# Fitting an antibody to a phage DUF7455 protein

The surface that this antibody Fv covered in the models ran across a cysteine-bearing loop, the neighbouring strands, a helix and the tail of its target, a DUF7455 domain-containing protein from an uncultured Caudovirales phage. All structures and binding outcomes here were computational predictions, and none was measured.

Target: METTVEERQERKLLIADRCDRCGAQAFVLVKGVAGELYFCGHHYSKNEEALIKFSYEIIDERNFINEKSSSSPI

Starting antibody: VH: EVQLVESGGGLVQPGGSLRLSCAASGFSSSPDHSHWVRQAPGKGLEWVGALGRRGLETYNSNLKSRFTISRDTSKNTVYLQMNSLRAEDTAVYYCARLDVGYDGTTSVYWGQGTLVTVSS VL: DIQMTQSPSSLSASVGDRVTITCRASESIDSSLSWYQQKPGKAPKLLIYNADTLESGVPSRFSGSGSGTDFTLTISSLQPEDFATYYCKQNYDDSDTFGQGTKVEIK

Predicted complex (target, then binder):
Amino acid sequence: METTVEERQERKLLIADRCDRCGAQAFVLVKGVAGELYFCGHHYSKNEEALIKFSYEIIDERNFINEKSSSSPI
Amino acid sequence: EVQLVESGGGLVQPGGSLRLSCAASGFSSSPDHSHWVRQAPGKGLEWVGALGRRGLETYNSNLKSRFTISRDTSKNTVYLQMNSLRAEDTAVYYCARLDVGYDGTTSVYWGQGTLVTVSS
Amino acid sequence: DIQMTQSPSSLSASVGDRVTITCRASESIDSSLSWYQQKPGKAPKLLIYNADTLESGVPSRFSGSGSGTDFTLTISSLQPEDFATYYCKQNYDDSDTFGQGTKVEIK
Repeated sequence: METTVEERQERKLLIADRCDRCGAQAFVLVKGVAGELYFCGHHYSKNEEALIKFSYEIIDERNFINEKSSSSPI
Repeated sequence: EVQLVESGGGLVQPGGSLRLSCAASGFSSSPDHSHWVRQAPGKGLEWVGALGRRGLETYNSNLKSRFTISRDTSKNTVYLQMNSLRAEDTAVYYCARLDVGYDGTTSVYWGQGTLVTVSS
Repeated sequence: DIQMTQSPSSLSASVGDRVTITCRASESIDSSLSWYQQKPGKAPKLLIYNADTLESGVPSRFSGSGSGTDFTLTISSLQPEDFATYYCKQNYDDSDTFGQGTKVEIK
């Protein structure tokens, strides 16, 4: 019998980390040569191809999105 | 005690330039996510653009060639630089700022607007 | 750009009436829609964001619904202070756009 241990995924983004496009809660951190940008799930997904090309590392926590994660009120 | 105050509006000739300021006071931190929204007399609201915490600039696609948003963090002030002004740019210009607490609580602050009139 | 079309452009209603305003997007914006109230000479005030989430301090008579392209703002029992113009706004793409507004007049 093979014993499996579920890997606990540590959250690297905080609730106060906000999308640089709209100010909603961020779930993706994009690290590029010119600096870091934070995105909500929506704005990351809409720009994903370009952001991947921009970045050397992406921390993607979209699996933690729930129905209460909202865009910025502005 | 928290306040946003726009300034710099006035009368300007077509083709001219004007820089609007949005001074923040009473905030404990800067910079933050800021927007400019304008409204021509008797017309609806029009989004001008935004400047994110880390300097990501986004603009109304019809304005981006002529308008630039910037910030001076030492003065807690966000600017709207408007160039090559036209009569259709006549509007009240509002700034707005999003503030987010540690628990994710958001607050939205607005200034009372500054009038820009572009006329011969 | 994503175009937002509001209906009606204006309406008149009595205190206590149920008022419904609609907003239609030219393409799907999921739930990336907010509603604003504006009174003459004042800055806009946020009522609802993410299509159906009530902003803090906004009376519970206001509600929002919809997703995709069709959205509704409802005032369940119109009050005298609700005389204002209402705007929807999308922030789905790289350029936010407002609807043209709906003026609500109290009879």

Residues are numbered sequentially along each chain. Each mutant was compared with the reference, meaning the best design up to that point.

## Around target D20 and R21

Replacing R with F at heavy-chain position 53 left the modelled interaction about as strong as before. The arginine had hydrogen-bonded to the backbone of target A16. Phenylalanine instead lay against target R18 and used its own backbone to bond to D20, while hydrogen bonds to R21 were lost elsewhere. The gains and losses may have cancelled, and R53 stayed.

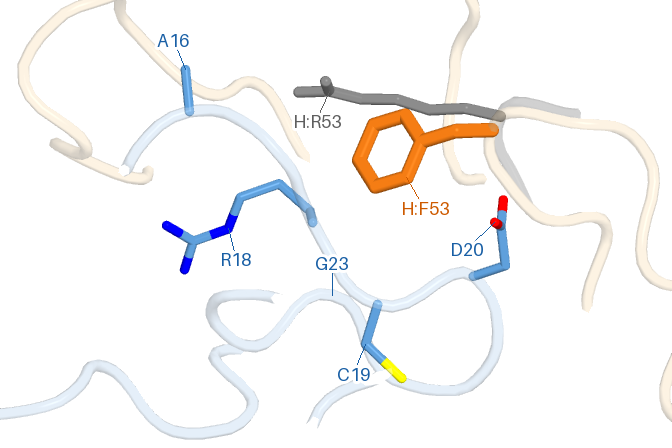
Heavy-chain R to F at position 53 near target A16, R18 and D20, with the old side chain gray, the new one orange and target residues blue. Here and below, any dashes link polar atoms that lie close in one sampled model; the text follows the consensus of the predictions, so the two can differ.

T to I at heavy-chain position 58 was computed to be neutral. Both branched side chains rested against target R21, suggesting that the threonine hydroxyl mattered little. The replacement was not kept.

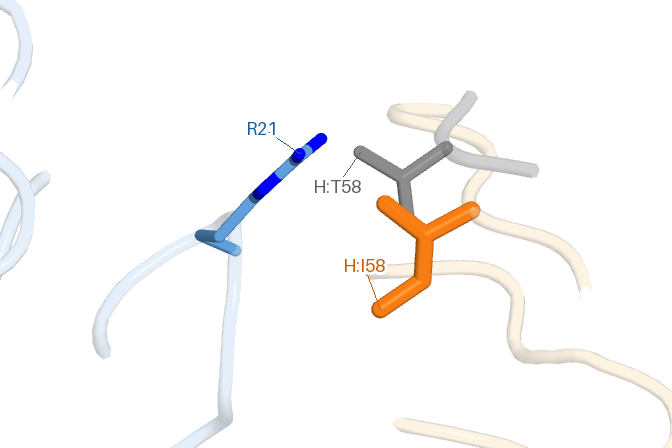
Heavy-chain T to I at position 58, with target R21.

With L to D at heavy-chain position 56, the modelled interaction became far weaker, and the mutant was dropped. Leucine had lain against target D20 and R21, but the mutant could not be placed reliably on the target. Aspartate probably cost a useful nonpolar contact while bringing a negative charge close to D20.

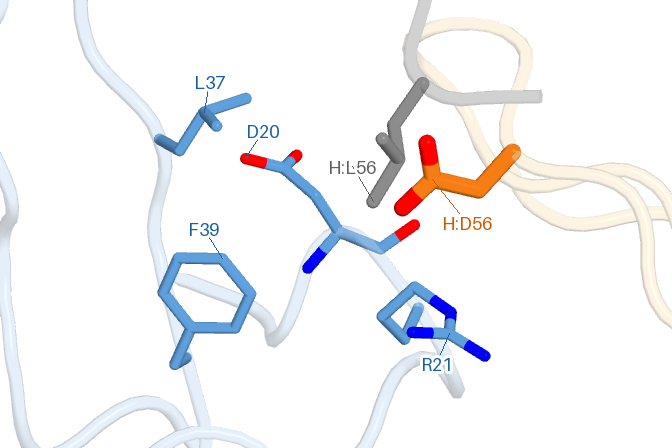
Heavy-chain L to D at position 56, with target D20, R21, L37 and F39.

The next mutant combined G to I at heavy-chain position 104, V to I at heavy-chain position 108, and D to N at light-chain positions 93 and 94. It was computed to be highly unfavorable and was discarded. In the reference, G104 had grazed target I15 and R18, V108 had met P73 and I74, and both aspartates had bonded to R21 through their backbones. No dependable binding arrangement emerged, and no single replacement could be blamed.

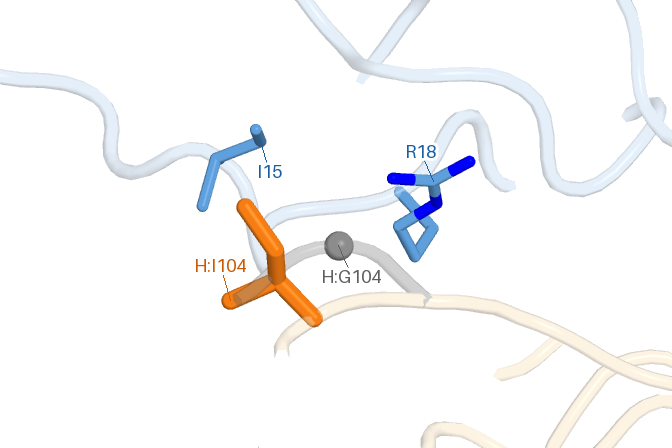
Heavy-chain G to I at position 104 near target I15 and R18, with the mutant laid onto the reference pose.

R to H at heavy-chain position 54 strengthened the modelled interaction and gave a new reference. Arginine had formed a salt bridge with target D20 and touched Y38. Histidine stayed against both and hydrogen-bonded to D20 through its side chain and backbone. Heavy-chain R53 also gained a backbone bond to D20, and L56 reached target L37, although hydrogen bonds to R21 were lost elsewhere. The compact ring may have let the loop sit more closely around D20.

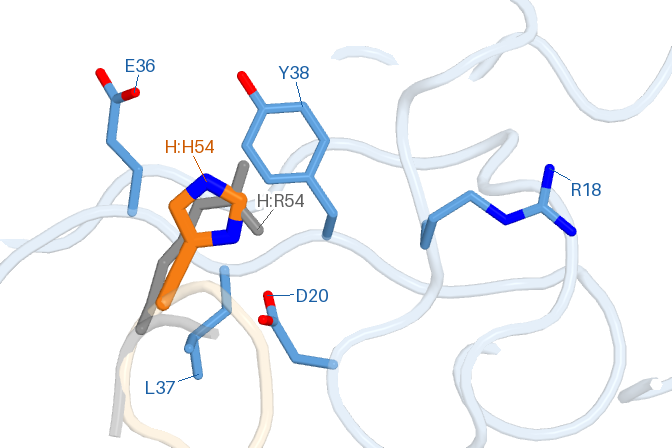
Heavy-chain R to H at position 54, with target D20, Y38 and nearby residues.

A heavy-chain mutant carrying G to F at position 52, G to V at 55, A to E at 96 and D to Y at 103 weakened the modelled interaction and was set aside. The glycines had only skimmed target D20. Now F52 pressed against D20 and R21, V55 met target A34, L37 and F54, and the antibody sat in a different orientation. Position 96 lost its faint contact with I74, and position 103 brushed A16 instead of I15. Added bulk may have displaced the loop, but the effects could not be separated.

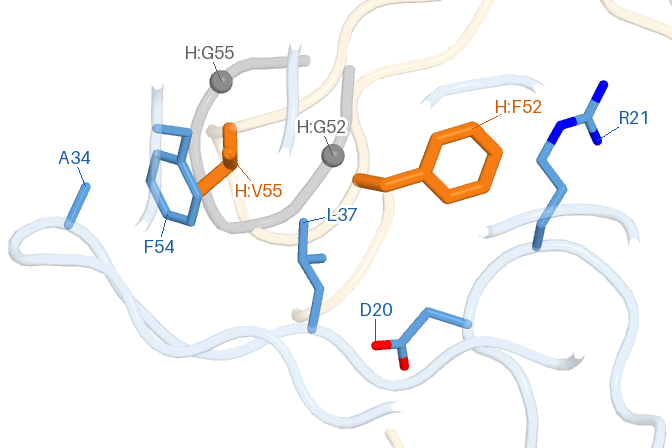
Heavy-chain G to F at position 52 and G to V at 55 near target D20, R21, A34, L37 and F54, with the reference laid onto the mutant pose.

## The flanks near target R18 and the tail

S to T at light-chain position 31 made no appreciable difference to the modelled interaction. Serine had no consistent partner, and threonine only just reached target S71. The reference was retained.

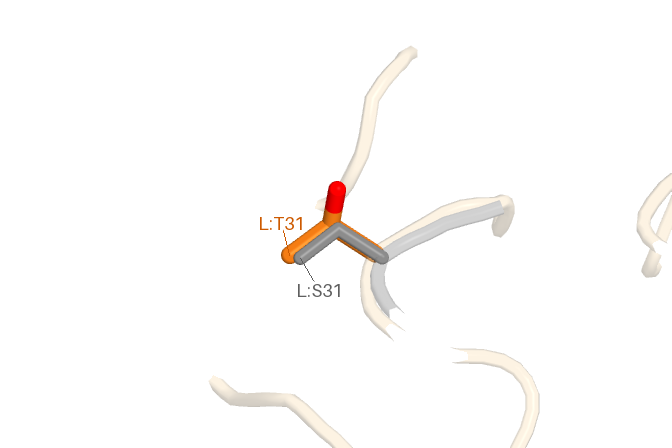
Light-chain S to T at position 31, with no target residue close enough to draw.

R to K at heavy-chain position 53 was computed to be neutral, so arginine remained. Lysine gave up the hydrogen bond to target A16 and the contact with R18 but kept the backbone bond to D20. Together with the phenylalanine mutant, this suggested that the side chain here mattered little.

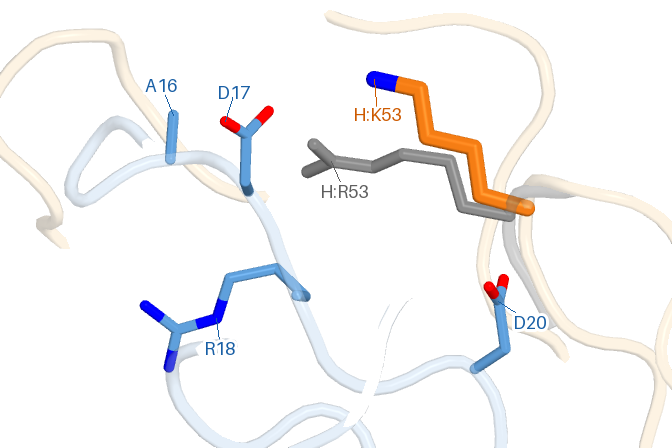
Heavy-chain R to K at position 53, with target A16, D17, R18 and D20.

The modelled interaction got weaker with T to I at heavy-chain position 106, which was not adopted. Threonine had rested on target P73. Isoleucine kept that contact and reached R18, while heavy-chain R53 lost touch with R18. A larger nonpolar group may have suited this charged neighbour poorly, though the contacts did not settle the cause.

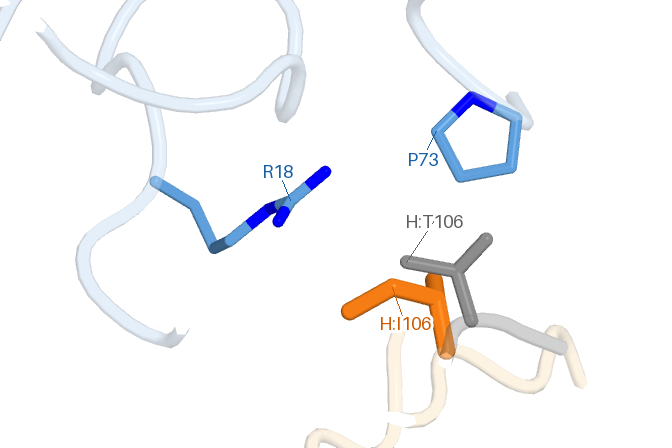
Heavy-chain T to I at position 106, with target R18 and P73.

D to L at light-chain position 30 left the modelled interaction essentially unchanged and was not kept. Neither residue held a lasting contact with the target, so the new nonpolar surface apparently had nothing to cover.

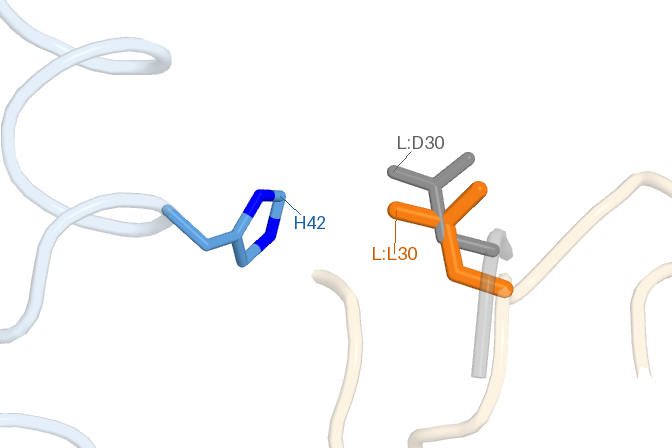
Light-chain D to L at position 30, with target H42.

Y to D at heavy-chain position 102 was computed to be neither favorable nor unfavorable, and tyrosine stayed. Both residues merely brushed target I15 and A16, which probably explained why so different a side chain was tolerated.

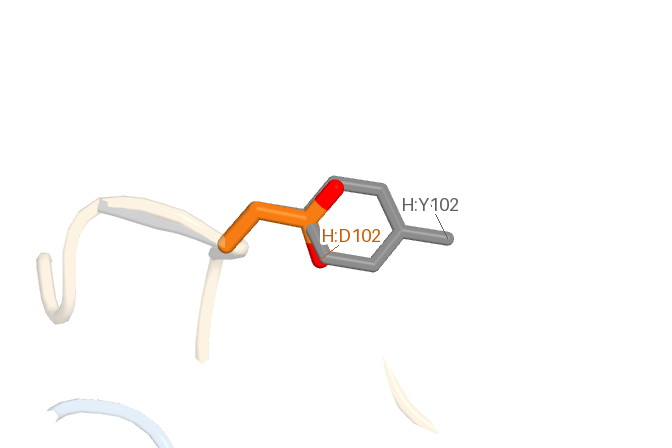
Heavy-chain Y to D at position 102, with no target residue close enough to draw.

After Y to M at light-chain framework position 49, the modelled interaction held level. Tyrosine had covered target S72 and P73, whereas methionine met S71, and heavy-chain L98 picked up a contact with R18. This looked like an even trade, and the reference stood.

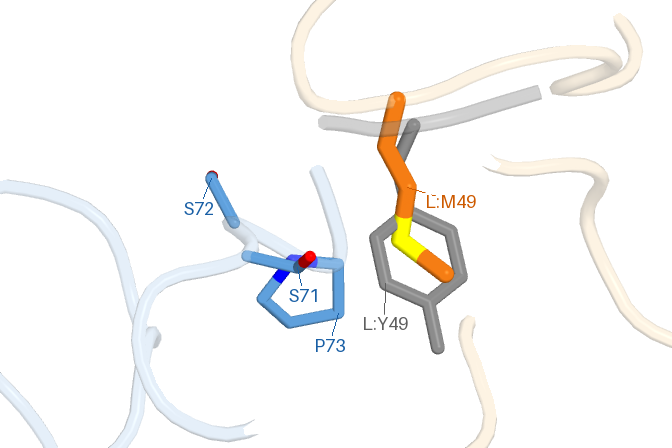
Light-chain Y to M at position 49, with target S71, S72 and P73.

## The helix and the cysteine loop

Y to W at light-chain position 92 was computed to be favorable, and this mutant became the reference. Tyrosine had leaned on target K46, with its backbone bonded to H43. Tryptophan lay against H42 instead and made backbone hydrogen bonds to both H42 and H43. Heavy-chain L98 gained contact with target I74, while light-chain Y36 lost its bond there. The broader ring plausibly seated the loop better against the helix.

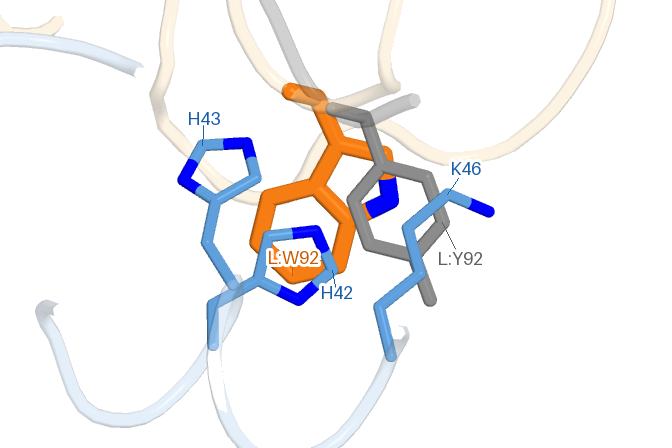
Light-chain Y to W at position 92, with target H42, H43 and K46.

The modelled interaction got stronger with H to M at heavy-chain position 33, which was carried forward. Histidine had covered target D20 through G23 and, in this reference, hydrogen-bonded to the R21 backbone. Methionine covered the same stretch without that bond. A flexible nonpolar side chain may simply have followed the loop's contour better.

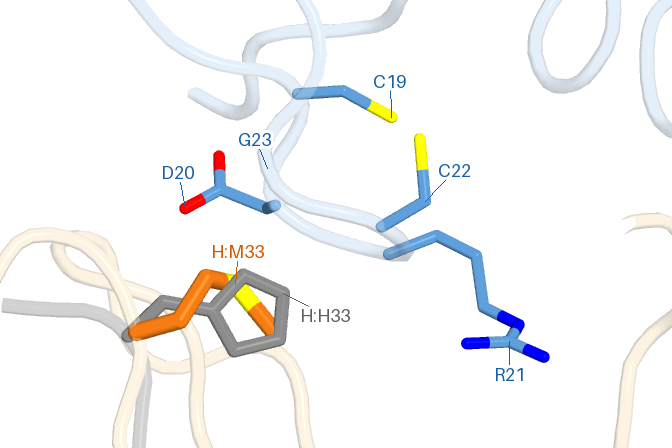
Heavy-chain H to M at position 33, with target C19 through G23.

Another mutant joined S to T at heavy-chain position 34, Y to E at heavy-chain position 102, D to G at light-chain position 93 and S to E at light-chain position 95. The combination was computed to be favorable and became the reference. The backbone of G93 kept its bond to target R21 and added one to H43. Position 34 still lacked a regular partner, and positions 102 and 95 remained marginal contacts. Nearby, light-chain D94 gained a salt bridge with target K46 and N91 a hydrogen bond to S72, while some contacts with the tail were lost. Glycine may have freed the loop to adjust, but no replacement was tested alone.

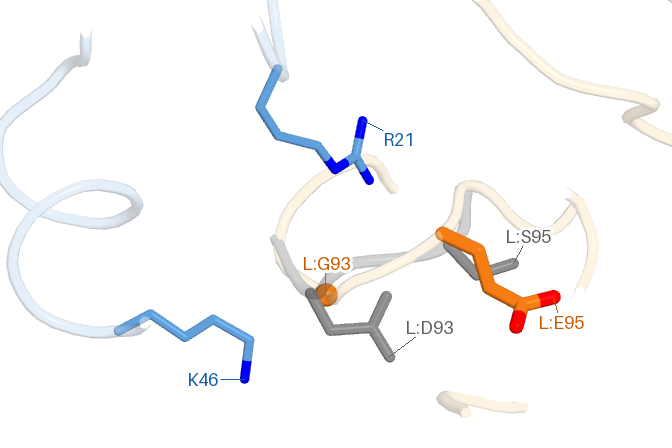
Light-chain D to G at position 93 and S to E at 95, with target R21 and K46.

## What the target surface asked for

That mutant was the best design overall, with a confidently modelled interface and a far stronger predicted interaction than the starting antibody. It carried heavy-chain M33, T34, H54 and E102, and light-chain W92, G93 and E95.

Final antibody: VH: EVQLVESGGGLVQPGGSLRLSCAASGFSSSPDMTHWVRQAPGKGLEWVGALGRHGLETYNSNLKSRFTISRDTSKNTVYLQMNSLRAEDTAVYYCARLDVGEDGTTSVYWGQGTLVTVSS VL: DIQMTQSPSSLSASVGDRVTITCRASESIDSSLSWYQQKPGKAPKLLIYNADTLESGVPSRFSGSGSGTDFTLTISSLQPEDFATYYCKQNWGDEDTFGQGTKVEIK

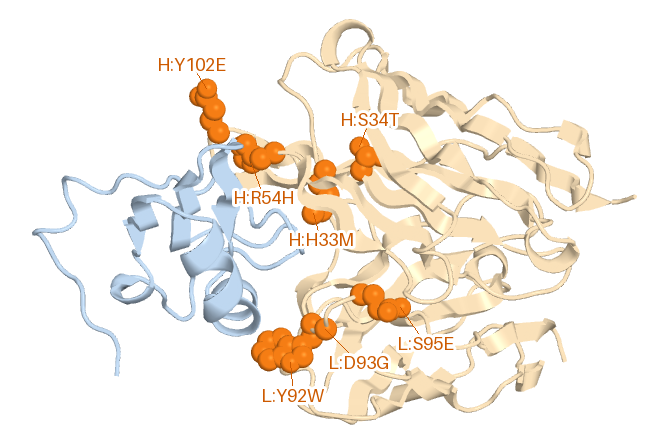
The final complex, with the target pale blue, the antibody pale orange and side chains that differ from the start as orange spheres.

Along target D20 through G23, the predictions favored a compact hydrogen-bonding ring at heavy-chain position 54, with flexible nonpolar cover from M33 and leucine at 56. At the target's helix, they favored a broad aromatic residue at light-chain position 92 against H42. Acidic light-chain D94 and D96 paired with target K46 and R21, while heavy-chain H35, L98, T106 and V108 held the tail at P73 and I74, although most of these residues were never varied alone.

The predictions argued against aspartate at heavy-chain position 56, isoleucine at 106 and, less certainly, bulk in place of the glycines at 52 and 55. Single replacements at the edge of the interface changed little. The preferred binder fitted closely around the cysteine loop and helix, with its backbone well placed to hydrogen-bond to both.